Biochemist: What surface does this antibody Fv cover on the N(2)-fixation sustaining protein CowN, from Alphaproteobacteria?

Target, possibly one domain: MNDQTPDRYVTFMGIACDTNADRLCEMLAARMAGNDSRWVAYFEKKLAENAQMGHDRLRFIGAQVNALMSFFEEEDDEAALALLWHIEHHCL

Starting heavy chain (HC) and light chain (LC): VH: QVQLKESGPGLVAPSQSLSITCTVSGLSGTYVKWNWVRQPPGKGLEWLGMIIPEGDTSYNSTLKSRLSISKDNSKSQIFLKMNSLQTIDDARYYCVRAEFLKPRRLYWGQGTLVTVSA VL: QAVVTQESALTTSPGETVTLTCRSSTGAIDIGHSINWVQEKPDHLFTGLIGATSKRLPGVPARFSGSLIGDKAALTITGAQTEDEAIYFCALQERIRLVFGGGTKLTVL

Predicted complex (target, then binder):
């Protein structure tokens, strides 16, 4: 499970993974708002690239785990760090 | 202080299995990955696989069919098993603790030498 | 899969500044990546120098620094010393695995 790209199967687990990905991206956007950090420009670029490729939020998170960990750590956001670790090991 | 020490058989006959134990004498943390890495004589480093505290494992795709990584939390031990050894598997084998939070430190064991010889 | 490339060998002299580089086949190394630098000395002793691309680890001499230069990660030794003669590996921390460069043999003459 953890070593596979998530199947977009219609199950409770699949729905929870998409819901968790949405929540993490909302937490990212909230931390980026009004923030002068160098991470804001970085994530704006990576989000735009992900959208241009037609990739969903789980794919974005999978590609950006290191960056997301760094950002949420700098922001002292323990809830986001815990959710990110969960997504990495249960959805990616 | 995190410390790691590998213990292995030294000499292994061809076609036999390798078992190595990594004993950790430091505090366990969250957001860590426990890796196995090897270095053949005179060559670079090759990642073999990893296990996380939750028990999930991942392996180098070229070696996956021959590898198994496990752990025993009560003994603070991490295990590597590799089947069907040949002389190409001669190497020093290391366990490596990778912290995911900054400074993202890698902690290295001293390594244990494994020689495959008839 | 990423292939991480380093100079095979570099030669420097005591007191000089030398820079070792690390590049990835999958594209530029940037702030979204995480690079470790480790030193291998005789008797297969591995000592971490830099984590998270630029963070000098505890006990590592101040002459060692990590940075990004262009599309590459770099390890700079400012004022090299004879004991710095060693093999230096960069390790790219991917989501699941560690990807090691081939190592740079640094000679200090």
């Amino acid at each position: 499970m953890n070593d596979q790209t998530p199947d977009r199967y219609v199950t409770f687990m699949g729905i929870a993974c998409d819901t968790n990905a949405d929540r993490l991206c909302e937490m990212l956007a909230a931390r980026m708002a009004g923030n002068d950090s160098r991470w804001v420009a970085y994530f704006e670029k990576k989000l735009a690239e992900n959208a241009q490729m037609g990739h969903d939020r789980l794919r974005f998170i999978g590609a950006q785990v290191n960056a997301l960990m760094s950002f949420f750590e700098e922001e002292d956001d323990e809830a986001a760090l815990a959710l990110l670790w969960h997504i990495e090991h249960h959805c990616l | 202080q995190v410390q790691l020490k590998e213990s292995g058989p030294g000499l292994v006959a061809p076609s036999q299995s390798l078992s190595i134990t990594c004993t950790v004498s430091g505090l366990s943390g969250t957001y860590v990955k426990w890796n196995w890495v090897r270095q053949p004589p005179g060559k670079g480093l090759e990642w073999l696989g990893m296990i996380i505290p939750e028990g999930d494992t991942s392996y180098n795709s070229t070696l996956k069919s021959r590898l198994s990584i496990s752990k025993d939390n009560s003994k603070s031990q991490i295990f590597l098993k590799m089947n069907s050894l040949q002389t190409i598997d001669d190497a020093r084998y290391y366990c490596v603790r990778a912290e995911f939070l900054k400074p993202r430190r890698l902690y290295w064991g001293q390594g244990t030498l494994v020689t495959v010889s008839a | 899969q990423a292939v991480v490339t380093q100079e095979s060998a570099l030669t420097t002299s005591p007191g000089e500044t030398v820079t070792l580089t690390c590049r990835s086949s999958t594209g530029a190394i940037d702030i979204g990546h995480s690079i470790n630098w480790v030193q291998e000395k005789p008797d297969h002793l591995f000592t971490g120098l830099i984590g998270a691309t630029s963070k000098r680890l505890p006990g590592v001499p101040a002459r060692f620094s990590g940075s990004l230069i262009g599309d590459k990660a770099a390890l700079t030794i400012t004022g090299a010393q004879t004991e710095d003669e060693a093999i230096y590996f960069c390790a790219l921390q991917e989501r699941i695995r560690l990807v090691f460069g081939g190592g740079t043999k640094l000679t200090v003459l």

Structural biologist: A mostly helical face, with aromatic, aliphatic and charged side chains. All structures and binding changes here are computed, not measured, and reflect how a model judges each mutant's interface. Numbering runs sequentially along each chain. Antibody residues carry HC or LC; the rest are CowN's.

Biochemist: What happens with HC K102->R + HC R104->W + LC I31->Q + LC G32->P?

Structural biologist: HC K102 pairs with E74 and contacts S70 and E73, while HC R104 hydrogen-bonds to N66 and S70. LC I31 rests against R38, W39 and Y42, and LC G32 grazes that patch. Predicted affinity is far lower. No reliable pose emerges, so the cause is unclear.

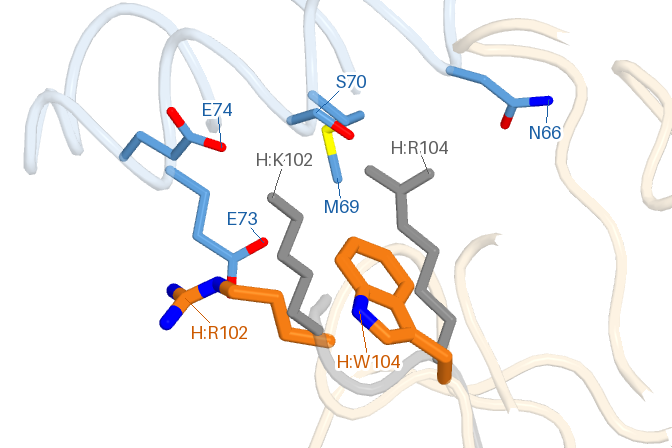
HC K102->R + HC R104->W overlaid on the earlier pose near N66, S70, E73 and E74, with old side chains gray, new ones orange and target residues blue. The close-ups each come from a single predicted structure, whose polar contacts are dashed; only those that persist from model to model count as bonds in the text.

Biochemist: And LC Q93->E, in CDR-L3?

Structural biologist: The glutamine's backbone hydrogen-bonds to N66. Predicted affinity is essentially unchanged. Glutamate keeps that bond, which needs no particular side chain, though HC K102 loses its salt bridge.

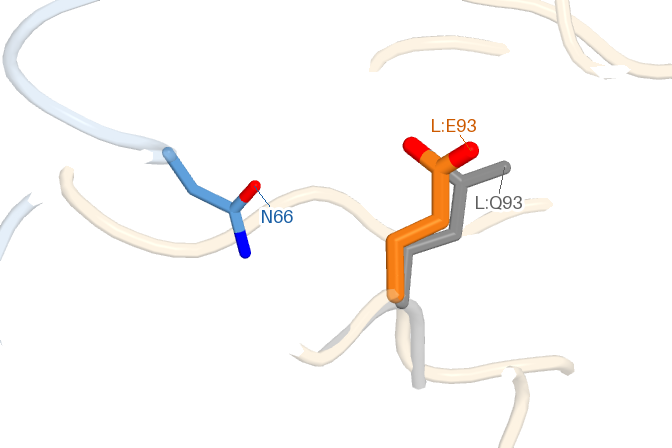
LC Q93->E beside N66.

Biochemist: What about HC I52->Y?

Structural biologist: This CDR-H2 isoleucine lies against W85 and H89. The modelled interaction gets much weaker. Tyrosine retains only H89, the pose shifts, and CDR-H3 loses contacts with V65 and E73. The ring is probably too bulky here.

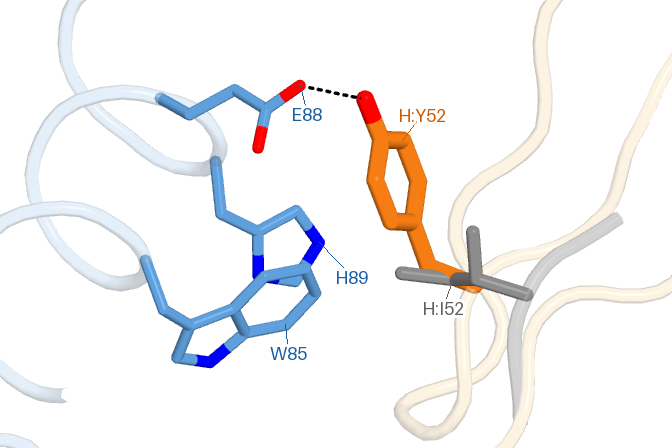
HC I52->Y with W85, E88 and H89.

Biochemist: How does LC D30->L + LC S34->G + LC E94->I + LC I96->D fare?

Structural biologist: LC D30 brushes Y42 and K46, LC S34 and LC E94 skim N66, and LC I96 has no lasting contact. The combination is predicted to weaken binding. The new leucine and isoleucine find no stable partners, and the pose moves, disturbing CDR-H3. No single edit can be blamed.

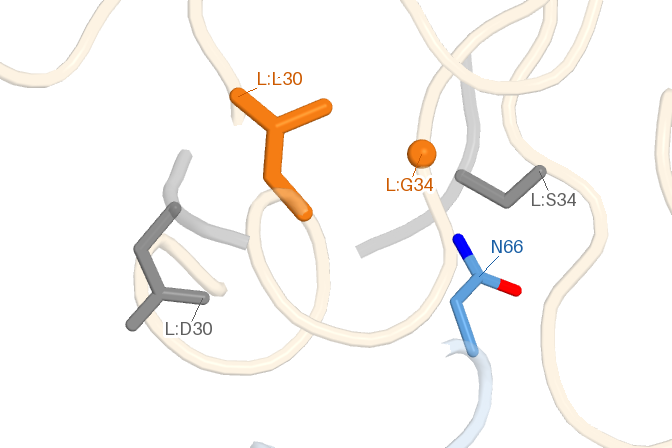
LC S34->G + LC D30->L with N66, the old binder overlaid on the new pose.

Biochemist: What does HC K33->R do?

Structural biologist: This CDR-H1 lysine leans on W85 and forms a salt bridge with E88. Predicted affinity is higher, making this the best design so far. Arginine keeps both contacts and adds a hydrogen bond to H89, while HC D56 gains one to H90. Its broad guanidinium group likely serves neighboring partners that lysine cannot reach together.

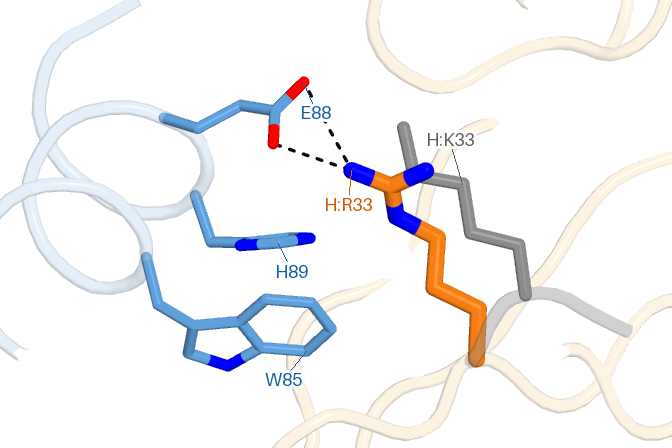
HC K33->R with W85, E88 and H89.

Biochemist: From there, HC Y31->F + HC R33->K + HC I52->L + LC Q93->L?

Structural biologist: HC Y31 covers L81, A82 and W85 and hydrogen-bonds to the A82 backbone. HC R33 holds W85, E88 and H89, HC I52 touches W85 and H89, and LC Q93 bonds to N66. Predicted affinity is much lower. Phenylalanine keeps only W85, lysine only E88, and HC L52 loses steady contact. Undoing the arginine probably explains part of the drop.

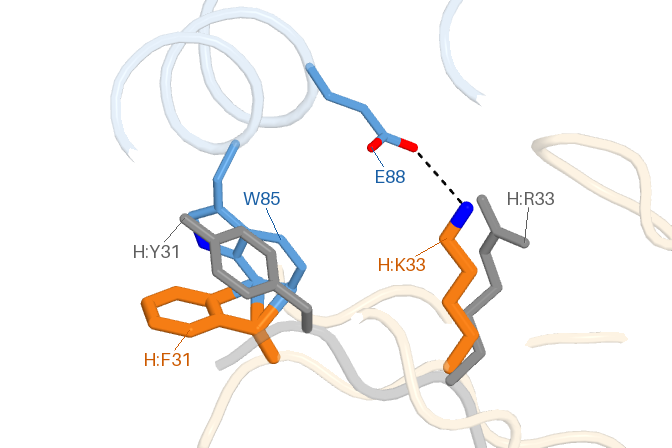
HC Y31->F + HC R33->K with W85 and E88, the old binder overlaid on the new pose.

Biochemist: What about LC I31->Y?

Structural biologist: This CDR-L1 isoleucine now sits against W39 and Y42. The modelled interaction holds level, so isoleucine stays. Tyrosine covers the same rings, and the loop gains backbone hydrogen bonds to N66 and Y42. Either side chain seems to supply enough nonpolar surface.

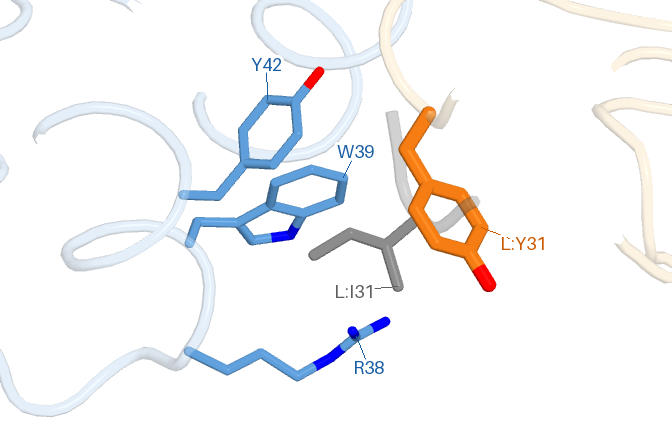
LC I31->Y with R38, W39 and Y42.

Biochemist: And HC Y31->R?

Structural biologist: The tyrosine spans L81, A82 and W85, with its bond to A82. Predicted affinity hardly moves. Arginine preserves the packing and exchanges that bond for a salt bridge with E78, apparently an even trade.

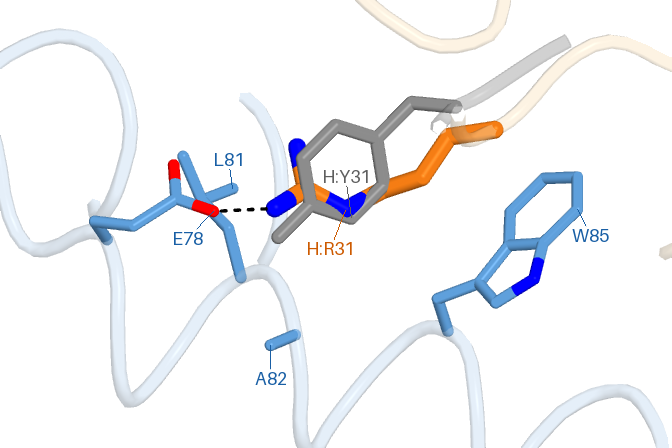
HC Y31->R with E78, L81, A82 and W85.

Biochemist: How about HC Y31->F + HC L101->F + HC R104->I + LC G32->P?

Structural biologist: HC Y31 sits as before, HC L101 contacts E73 and L81, HC R104 bonds to S70, and LC G32 grazes Y42, N66 and A67. The modelled interaction gets weaker. HC F101 and HC I104 reach M69 and the proline meets W39, but the A82 and S70 hydrogen bonds vanish. The added packing may not repay those losses.

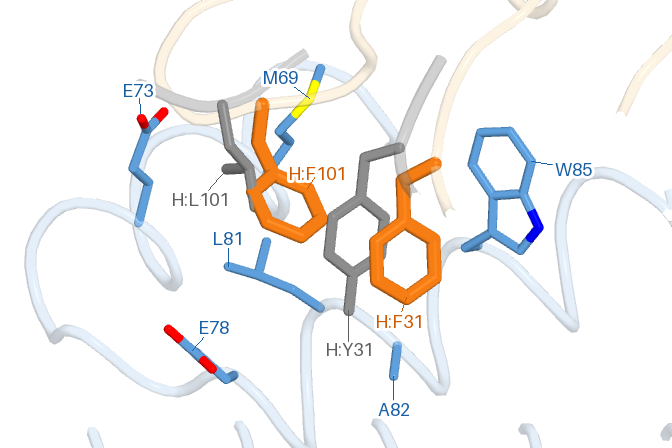
HC Y31->F + HC L101->F with M69, E73, E78, L81, A82 and W85.

Biochemist: What if the only edit is HC Y31->L?

Structural biologist: That replaces the ring lying across L81, A82 and W85. Predicted affinity stays about the same. Leucine touches only W85, suggesting that the A82 bond is dispensable.

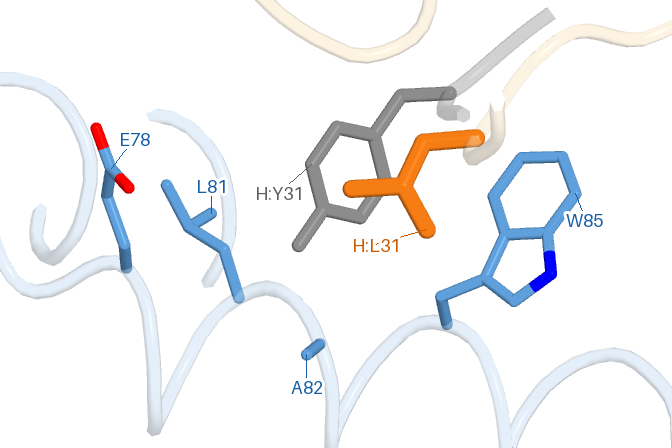
HC Y31->L with E78, L81, A82 and W85.

Biochemist: And HC F100->H, in CDR-H3?

Structural biologist: The phenylalanine now rests on W85. This edit is predicted to strengthen binding and joins HC R33 in the best design so far. Histidine also rests on W85, and LC R95 gains a hydrogen bond to the G62 backbone. That bond appears with HC Y31->L too, without benefit, so the contacts don't readily explain the gain.

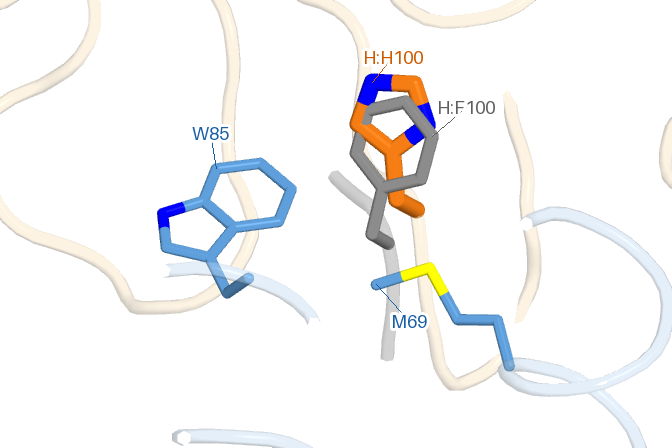
HC F100->H with M69 and W85.

Biochemist: What comes of HC M50->L + HC I52->A + LC H33->E + LC R95->N?

Structural biologist: HC M50 skims H89 and LC H33 skims N66, while HC I52 lies against W85 and H89 and LC R95 bonds to G62. The modelled interaction becomes far weaker. No dependable pose remains; shortening side chains at separate contact points may remove too much support.

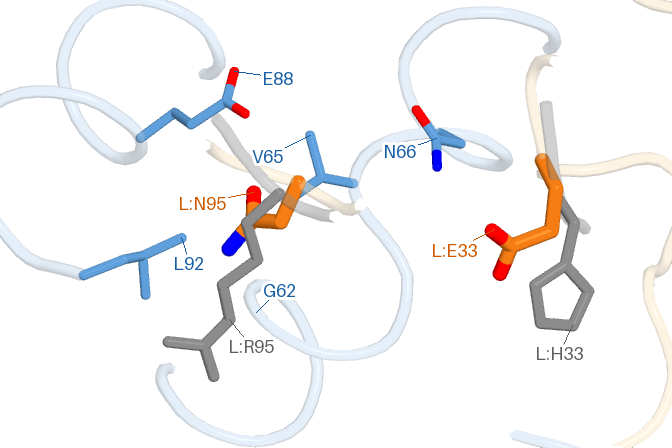
LC R95->N + LC H33->E overlaid on the earlier pose near G62, V65, N66, E88 and L92.

Biochemist: What does LC Q93->E do in this background?

Structural biologist: Glutamine now nestles against N66 as well as making its backbone bond. Predicted affinity is lower. Glutamate keeps the bond but loses the packing. The starting design lacks that packing, which may be why the same edit is neutral there.

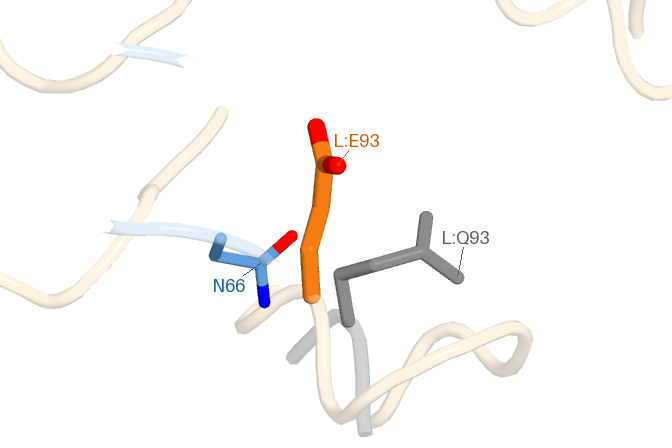
LC Q93->E next to N66.

Biochemist: And HC I52->L by itself?

Structural biologist: Isoleucine touches both W85 and H89. The swap is predicted to weaken binding sharply. Leucine keeps only H89, HC D56 loses H90, and LC R95 moves from G62 to E88 and L92. Since these residues are isomers, shape probably matters more here than hydrophobicity.

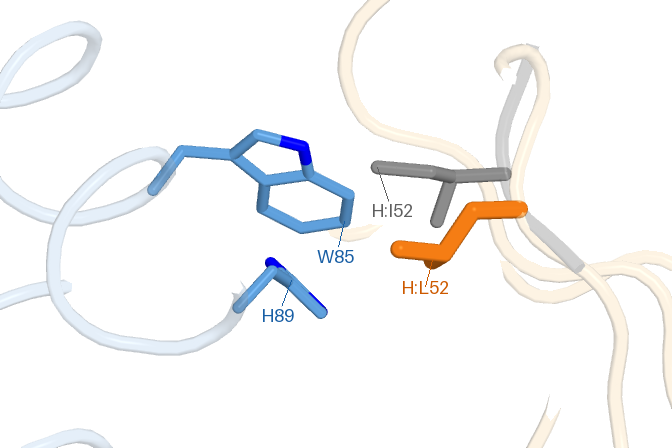
HC I52->L with W85 and H89.

Biochemist: What about LC D30->M?

Structural biologist: The aspartate only brushes Y42 and K46. Predicted affinity is far lower. Methionine makes no lasting contact, and so small a contact change doesn't explain the drop. Aspartate may attract K46 or shape the loop, which would also fit the earlier mutant containing LC D30->L.

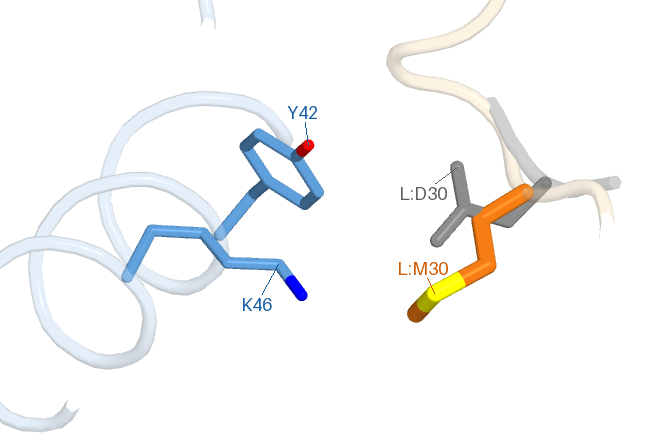
LC D30->M with Y42 and K46.

Biochemist: How does HC L101->I compare?

Structural biologist: Leucine lies among M69, E73 and L81. The modelled interaction is much the same, and leucine stays. Isoleucine touches the same residues, so this spot seems to accept either branching pattern.

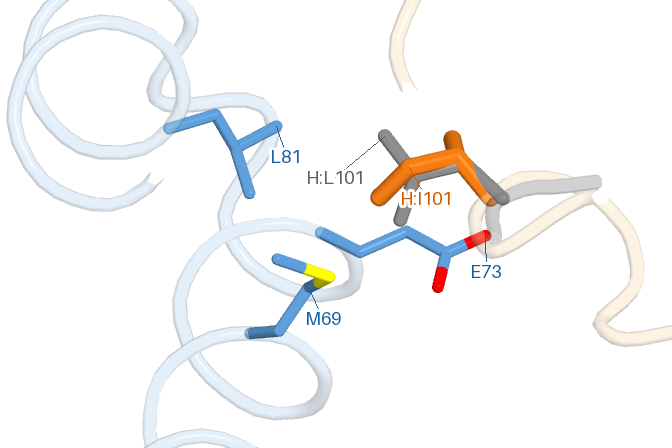
HC L101->I with M69, E73 and L81.

Biochemist: And HC Y31->F + HC I52->N + HC H100->Y + LC S54->E?

Structural biologist: HC Y31 covers L81, A82 and W85, hydrogen-bonding to A82 and now E78. HC I52 touches W85 and H89, HC H100 touches W85, and LC S54 has no steady partner. Predicted affinity is higher, and the whole set enters the best design so far.

Phenylalanine keeps the packing without the bonds, asparagine hydrogen-bonds to H89, tyrosine spans M69 and W85, and glutamate just reaches R38. HC R104 swaps its bonds to S70 and the N66 backbone for another to N66. The H89 bond and wider ring coverage may help, but the credit is shared.

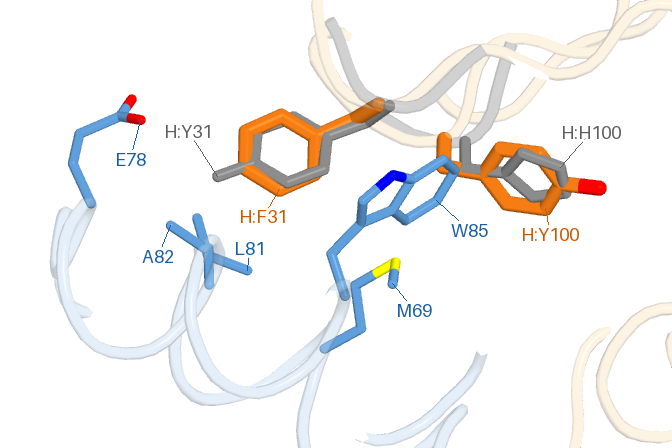
HC Y31->F + HC H100->Y with M69, E78, L81, A82 and W85.

Biochemist: What about HC N52->L?

Structural biologist: Asparagine hydrogen-bonds to H89. The modelled interaction gets weaker. Leucine merely rests against H89, and HC D56 loses its contact there. The site seems to suit a compact polar group or isoleucine's particular shape better than leucine.

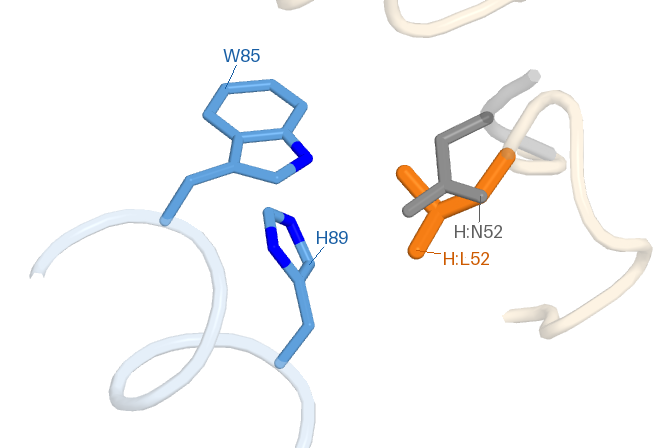
HC N52->L with W85 and H89.

Biochemist: Which design comes out best overall?

Structural biologist: The one carrying HC Y31->F + HC K33->R + HC I52->N + HC F100->Y + LC S54->E. Its predicted affinity is far higher than the starting design's, and its interface is modelled with confidence.

Final sequences: VH: QVQLKESGPGLVAPSQSLSITCTVSGLSGTFVRWNWVRQPPGKGLEWLGMINPEGDTSYNSTLKSRLSISKDNSKSQIFLKMNSLQTIDDARYYCVRAEYLKPRRLYWGQGTLVTVSA VL: QAVVTQESALTTSPGETVTLTCRSSTGAIDIGHSINWVQEKPDHLFTGLIGATEKRLPGVPARFSGSLIGDKAALTITGAQTEDEAIYFCALQERIRLVFGGGTKLTVL

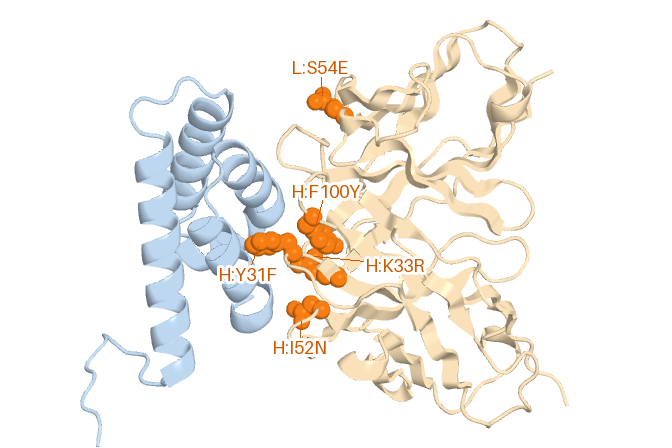
The final complex, with CowN pale blue, the antibody pale orange and side chains differing from the start as orange spheres.

Biochemist: So what does this target want from a binder?

Structural biologist: The predictions favor surrounding W85 while offering polar partners to E88 and H89. That means arginine at HC 33, asparagine at HC 52 with isoleucine also workable, and a ring at HC 100, where histidine beats phenylalanine and tyrosine belongs to the best combination. HC 31 accepts varied side chains that reach W85, and HC 101 takes leucine or isoleucine near L81.

Elsewhere, they favor isoleucine or tyrosine at LC 31 against W39 and Y42, and glutamine at LC 93 beside N66. HC K102, HC R104 and LC R95 seem worth keeping for their bonds to E73, N66 and G62, though they are only changed in combinations. The predictions argue against leucine or tyrosine at HC 52, glutamate at LC 93, and hydrophobic replacements for LC D30, however marginal its contacts look.